The starting design is a 74-residue minibinder that lays two helices against its target, a response regulator receiver domain-containing protein from Pseudomonadota. Every structure here, and every gain, loss or tie, is a computational estimate rather than a measurement.

Target sequence: MKISVLVVEDDAFIRMDAVEIVQSAGYEVFEAANADEAIVRLEQYPAIAIVLTDVEMPGSMNGIQLAFAIRDRWPPIHVIVVSGRMRPGADELPEYVPFIAKPYQPAQIEAALRAAA

Starting binder: QRRRGRMSAEQRRARIRAFFRELRRLIRPYLDLKDRARAARKKGGPVSPELARELAALSEEFARIRRAYREAKR

Predicted complex (target, then binder):
């Protein structure tokens, strides 16, 4: 039985790589280019158990704001954040939300997914 | 009547992995270029012609990889 992961990333090339990493690790993958799309996917697919989100993305919410919204509306969901420019402080994220720096290796994503599963 | 043969699921996955290995080698320079372009735009002007050429060249490389990936997926 595959665990479902939502990848939230506005850059099409980086999103394509993240999706392949997650899919190759044996997860079912959903995609969103921004937080609004991510919310739509979460409402459509209750089976999503993990969200992998970029911090720096344009739109209504950045990835930190999205992580808090998910905690509030879907508390069983595990969120993993990635960022290339800004390292969030420990107090800036919800509890138990790990951070991965870009660029990341597949093994980093795979390990975070296993810990969240 | 021999068509280019149907790849096995394993052969297809291996080809896809090779495409992503190539793409991943380009991600660090791509992120660096994006950061430089963001910094230039923050100053309120267009990016330099040199930076624009670098971004265009790398975008073409990604587009080539993406087309090959789509062809491998059918």

Helix 1 of the binder supplies most of the interface. Its F20, L23, R24 and I27 gather around target D17, with R24 forming a salt bridge. Farther along, R28 and L31 rest on target P103, and L31 also reaches target I14 and K102. Binder Y30 and K34 hold target D11 through a hydrogen bond and a salt bridge, respectively. Binder D35 pairs with target R85, while binder R38 brings a like charge close to that arginine. On helix 2, F62 meets target F13, and R66 and Y69 lie against target M16. Changes always refer to binder residues.

The first design carries R24→A/R28→K/R38→K, and its predicted affinity is far lower than that of the start. The model finds no reliable way to dock it. Both lysines keep their positive charge, whereas alanine can neither pair with target D17 nor reach as far toward target P106. Losing R24 is therefore the likeliest cause, although the changes are not separated.

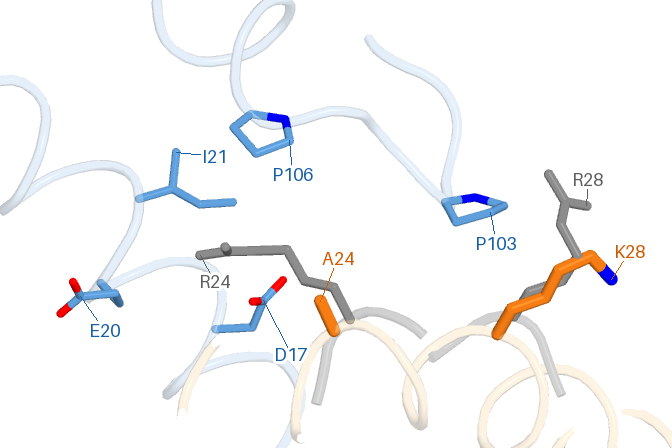
R24→A and R28→K near target D17, P103 and P106, with old side chains gray, new ones orange and target residues blue. Each close-up shows one of several predicted models, with close polar atoms joined by dashes; a bond that most other predictions lack is treated as absent in the text.

Y30→A, made alone, comes out behind the start in the prediction. The tyrosine hydrogen-bonds to target D11 and lies against D11 and I14, while alanine keeps no lasting contact. New contacts appear elsewhere, including a salt bridge from binder K34 to target E9, but they apparently cannot replace a ring that offers both a packing surface and a polar tip.

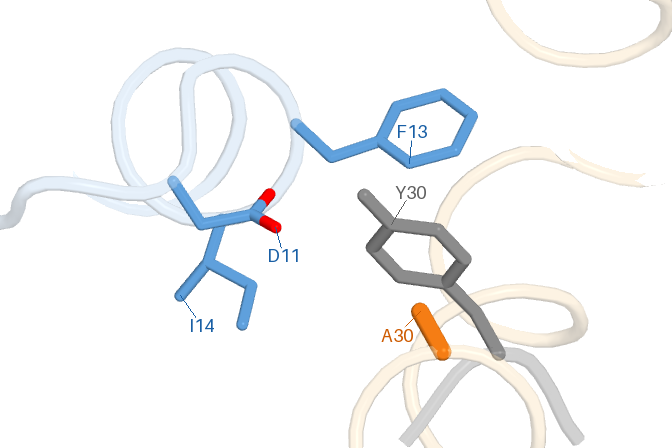
Y30→A beside target D11, F13 and I14.

With F20→I/R28→K/L31→K, the binder is much less likely to bind, by the model, and has no dependable placement. F20 had spanned target M16, D17 and E20, and R28 had rested on target P103. Lysine at 31 would put a charge where leucine meets target I14, K102 and P103, plausibly a poor exchange, though the other changes may share the blame.

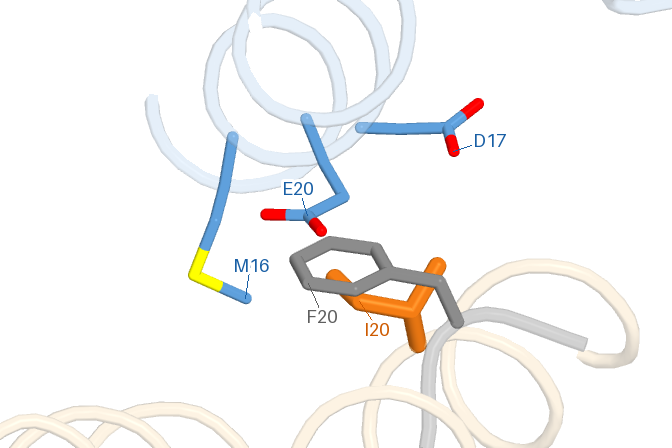
F20→I with target M16, D17 and E20.

S59→E raises predicted affinity, and this design becomes the current lead. On helix 2, serine only grazes target F13, whereas the longer glutamate lies against the ring. Binder L23 also picks up target M16. No new salt bridge appears, so any direct benefit may come from the reach of the side chain more than from its charge.

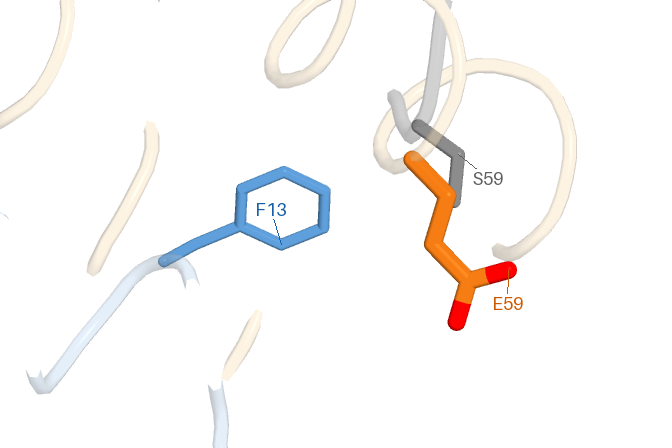
S59→E next to target F13.

The design with I27→L/L31→V/A63→M/Y69→K falls behind the current lead in the prediction. L27 adds target I14, M63 settles against target F13, and binder R38 no longer crowds target R85. However, the shorter V31 lets go of target I14, and K69 loses the tyrosine's contact with target M16. These losses of nonpolar packing may outweigh the gains.

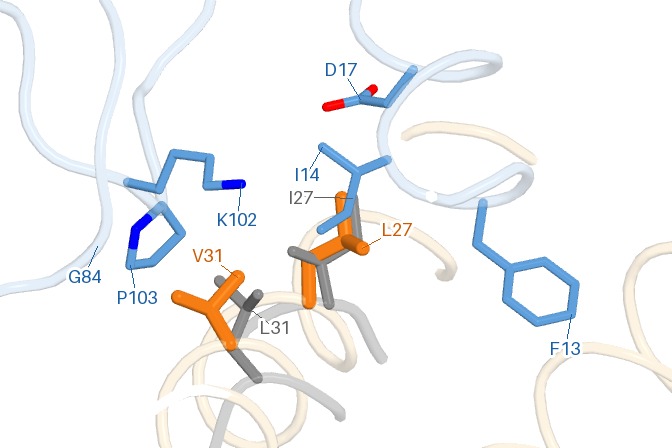
L31→V and I27→L among target I14, D17, K102 and P103.

Predicted affinity for I27→L/D35→L/R38→F is lower than for the lead. Leucine at 27 touches target D17 just as isoleucine does. D35 has no stable contact in the current lead, and the new L35 and F38 only brush target R85. Removing the positive charge of R38 from beside that arginine looks helpful, so the contacts do not explain the decline.

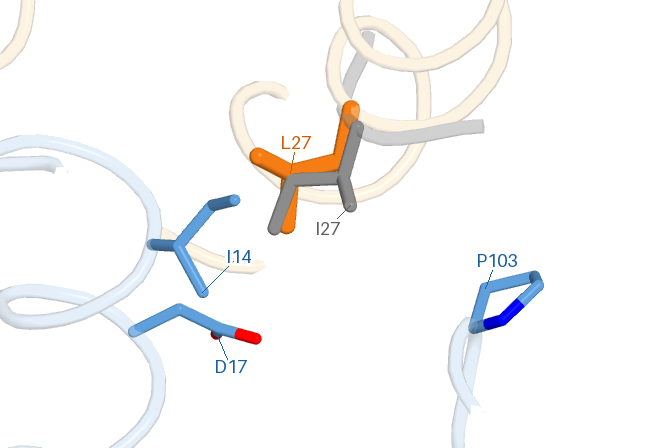
I27→L with target I14, D17 and P103.

F20→M/D35→L/R38→F/F62→L comes out ahead in the prediction, and all four changes join E59 in the current lead. M20 keeps target D17 and E20 but gives up M16, L62 stays on target F13, and L35 now rests against target R85. Helix 2 engages more fully: A63 meets target F13, while Y69 touches target E20 and K73 forms a salt bridge with it. The slimmer residues at 20 and 62 may let that helix settle closer, but no single change can take the credit.

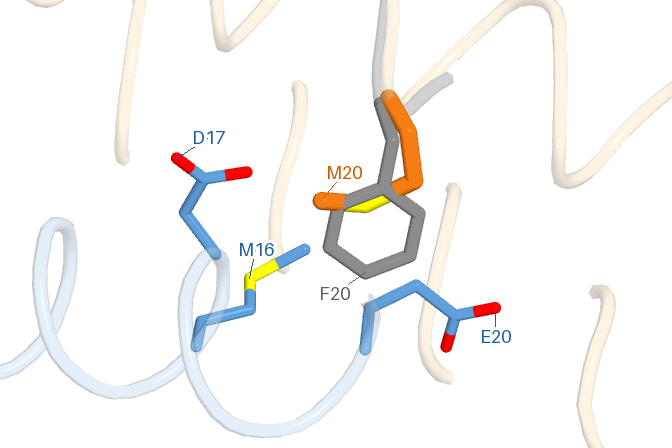
F20→M beside target M16, D17 and E20.

Next comes Y30→R/K34→H/L62→K/Y69→F, which the model finds far less likely to bind. No trustworthy complex emerges. In the lead, Y30 and K34 hold target D11, L62 covers target F13, and Y69 hydrogen-bonds to target E20. Histidine is short and mostly uncharged, lysine is a poor stand-in for leucine, and phenylalanine lacks the hydroxyl, so several anchors probably weaken together.

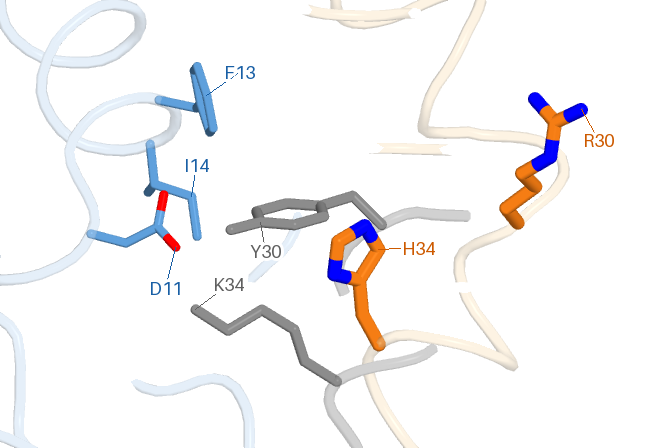
Y30→R and K34→H near target D11, F13 and I14, with the variant overlaid on the earlier design's pose.

L23→F/L62→V/K73→Y lands far behind in the prediction, with its position on the target unresolved. Phenylalanine may be too bulky where L23 fits against target M16 and D17, and valine may be too short to cover target F13. Tyrosine cannot reproduce the salt bridge from K73 to target E20. Which of these matters most is unknown.

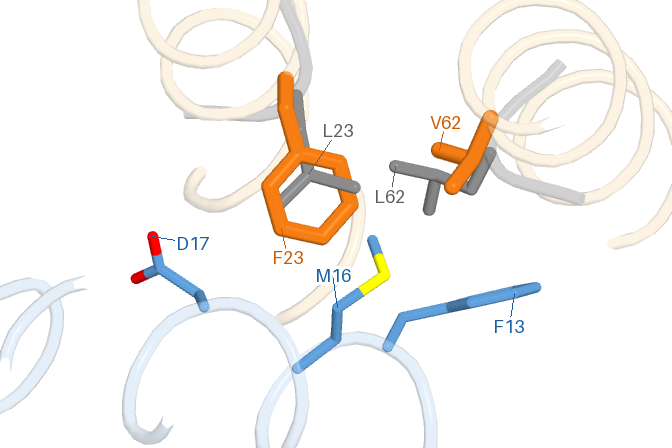
L23→F and L62→V with target F13, M16 and D17.

For L31→M/K34→D/R66→G, predicted affinity is much lower. M31 keeps target I14 and P103 and trades target K102 for Y104. D34 loses the salt bridge to target D11, whose charge it now shares, and G66 loses the packing on target F13 and M16. Binder M20 and R24 also stop packing against target D17. The charge reversal is a likely cause, and glycine may additionally loosen helix 2.

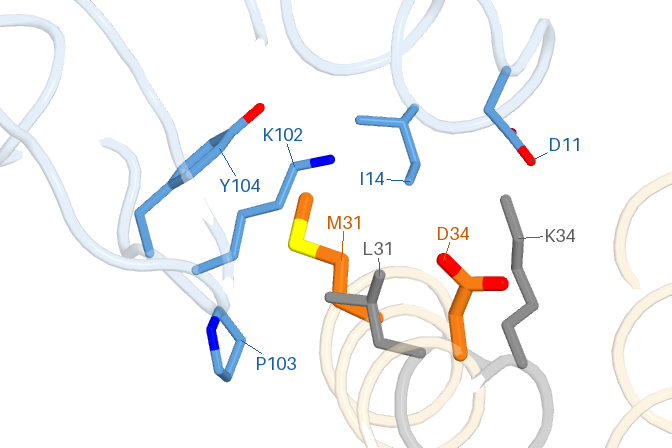
L31→M and K34→D near target D11, I14, P103 and Y104.

A design bearing I27→E/K34→R/A63→T is far less likely to bind, by the model, which cannot place it with any certainty. I27 had rested on target I14, K34 had paired with target D11, and A63 had touched target F13. Arginine preserves the charge at 34, so suspicion falls more on E27, an acid on a nonpolar patch near target D17. Branched threonine could also crowd target F13.

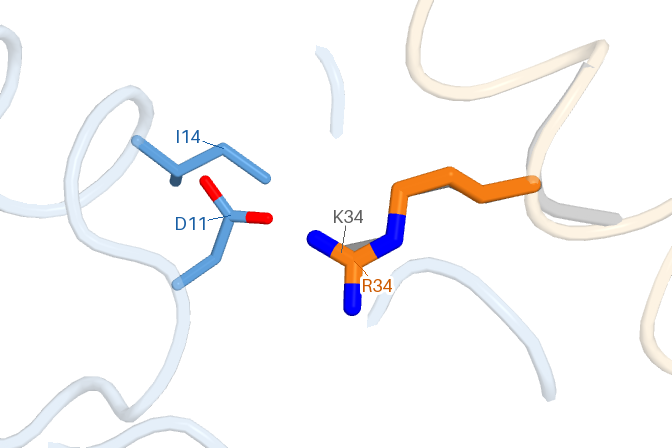
K34→R near target D11 and I14, with the variant superimposed on the earlier design's pose.

M20→Y/L23→K/L31→K/R66→V trails the lead in the prediction. The binder shifts, with K23 forming salt bridges to target D17 and E20, and K31 also pairing with target D17. V66 keeps target F13 and M16, but Y20 hardly reaches target E20, and binder R24 loses both target D17 and P106. The new lysines seem to displace an existing anchor instead of adding to it.

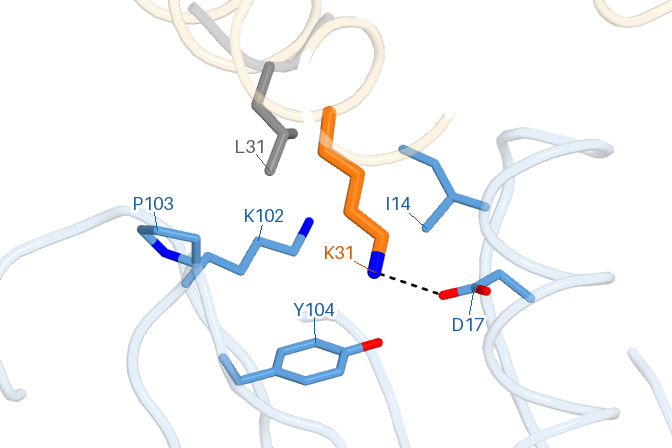
L31→K among target I14, D17, K102 and P103.

With I27→L/R28→V/K43→A, predicted affinity is higher, and the set is carried into the current lead. Where isoleucine touched only target I14, L27 spans target F13, I14 and D17, although binder Y30 slips off I14. V28 keeps the contact with target P103, and position 43 has no regular partner before or after. The wider reach of L27 is a plausible reason, but the same change appeared in two designs that fell behind, so any benefit seems to depend on its surroundings.

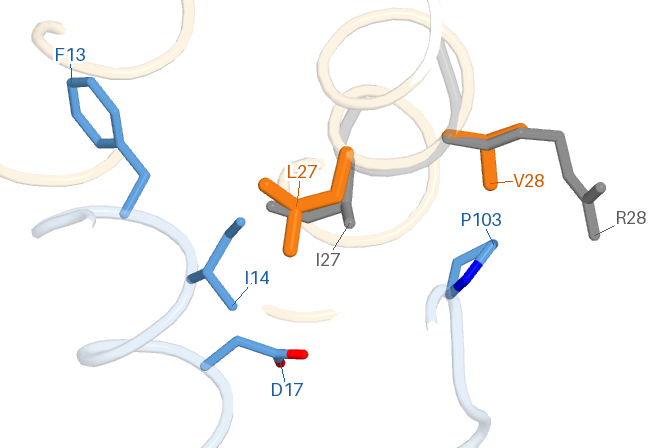
I27→L and R28→V with target F13, I14, D17 and P103.

E59→S restores the original serine and comes out about level in the prediction, so the lead keeps E59. In this background, either residue only skims target F13. The earlier advantage of glutamate seems to have faded, perhaps because binder L27, A63 and others now cover that ring.

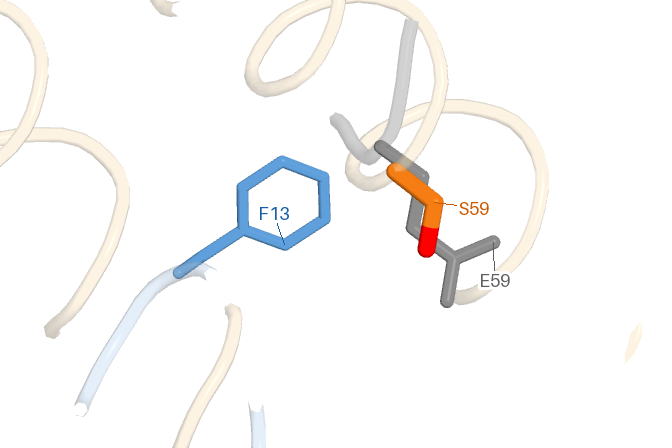
E59→S beside target F13.

R66→K leaves predicted affinity essentially unchanged, and R66 stays. Lysine lies against target F13 and M16 as arginine does. This suggests that the position works through the hydrocarbon part of its side chain, with little need for the particular end group of arginine.

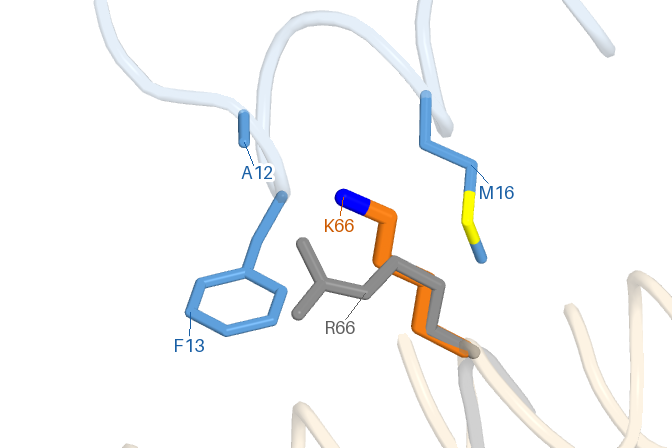
R66→K with target A12, F13 and M16.

The K42→E design is about as likely to bind as the lead, by the model, and is not kept. Neither residue at this helix 1 position makes a persistent contact with the target, which probably explains why even a charge reversal is tolerated.

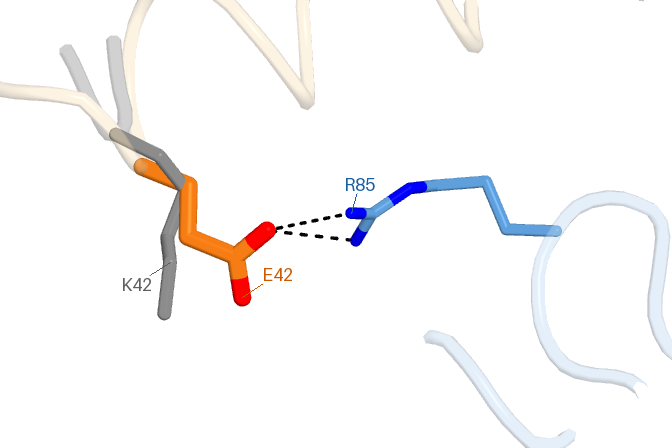
K42→E and target R85, with the old binder overlaid on the new pose.

L31→I/A39→D/E71→A moves ahead in the prediction and becomes the current lead. I31 preserves the contacts with target I14, K102 and P103. D39 forms a salt bridge to target R85 where alanine had no partner, while position 71 stays out of the interface. Binder Y30 regains target I14, and L35 extends to target E56 and G84. The new charge pair is an attractive explanation, though it is not tested alone.

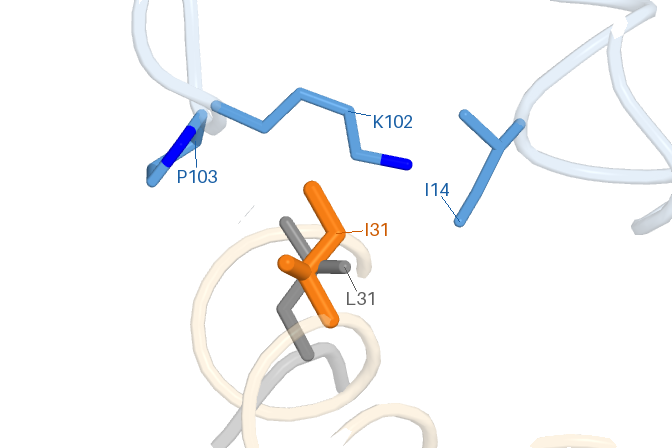
L31→I against target I14, K102 and P103.

This design is the best overall, with a confidently modelled interface and a predicted affinity far higher than at the start. It carries F20→M/I27→L/R28→V/L31→I/D35→L/R38→F/A39→D/K43→A/S59→E/F62→L/E71→A.

Final binder: QRRRGRMSAEQRRARIRAFMRELRRLLVPYIDLKLRAFDARKAGGPVSPELARELAALEEELARIRRAYRAAKR

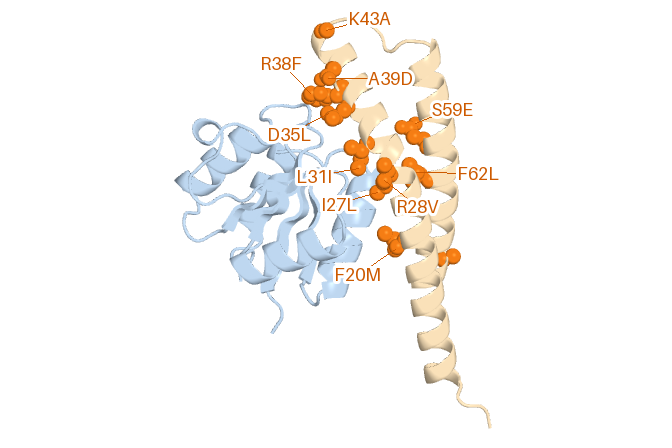
The final complex, with the target pale blue, the binder pale orange and side chains that differ from the start as orange spheres.

Against this target, the predictions favor a nonpolar center bordered by well-placed polar anchors. The center covers target F13, I14, M16 and P103, using leucine at binder positions 23, 27 and 62 and leucine or isoleucine at 31. Methionine at 20, valine at 28 and the hydrocarbon stem of arginine or lysine at 66 fit alongside them. Around this center, binder R24 pairs with target D17, Y30 and K34 hold target D11, and Y69 and K73 engage target E20. Near target R85, the favored arrangement is nonpolar residues at 35 and 38 with an acid at 39. Among the anchors, only Y30 is tested by a change made alone, so the others are inferred from contacts and grouped changes.

The predictions disfavor trimming Y30 to alanine, and they go against designs that remove R24, reverse the charge at 34, or put charged residues at 23, 27, 31 or 62, even when new salt bridges form. Position 42 tolerates either charge, and 59 accepts serine or glutamate once target F13 is otherwise covered. Added charge appears to fit best at the rim, facing an opposite charge and leaving the central packing intact.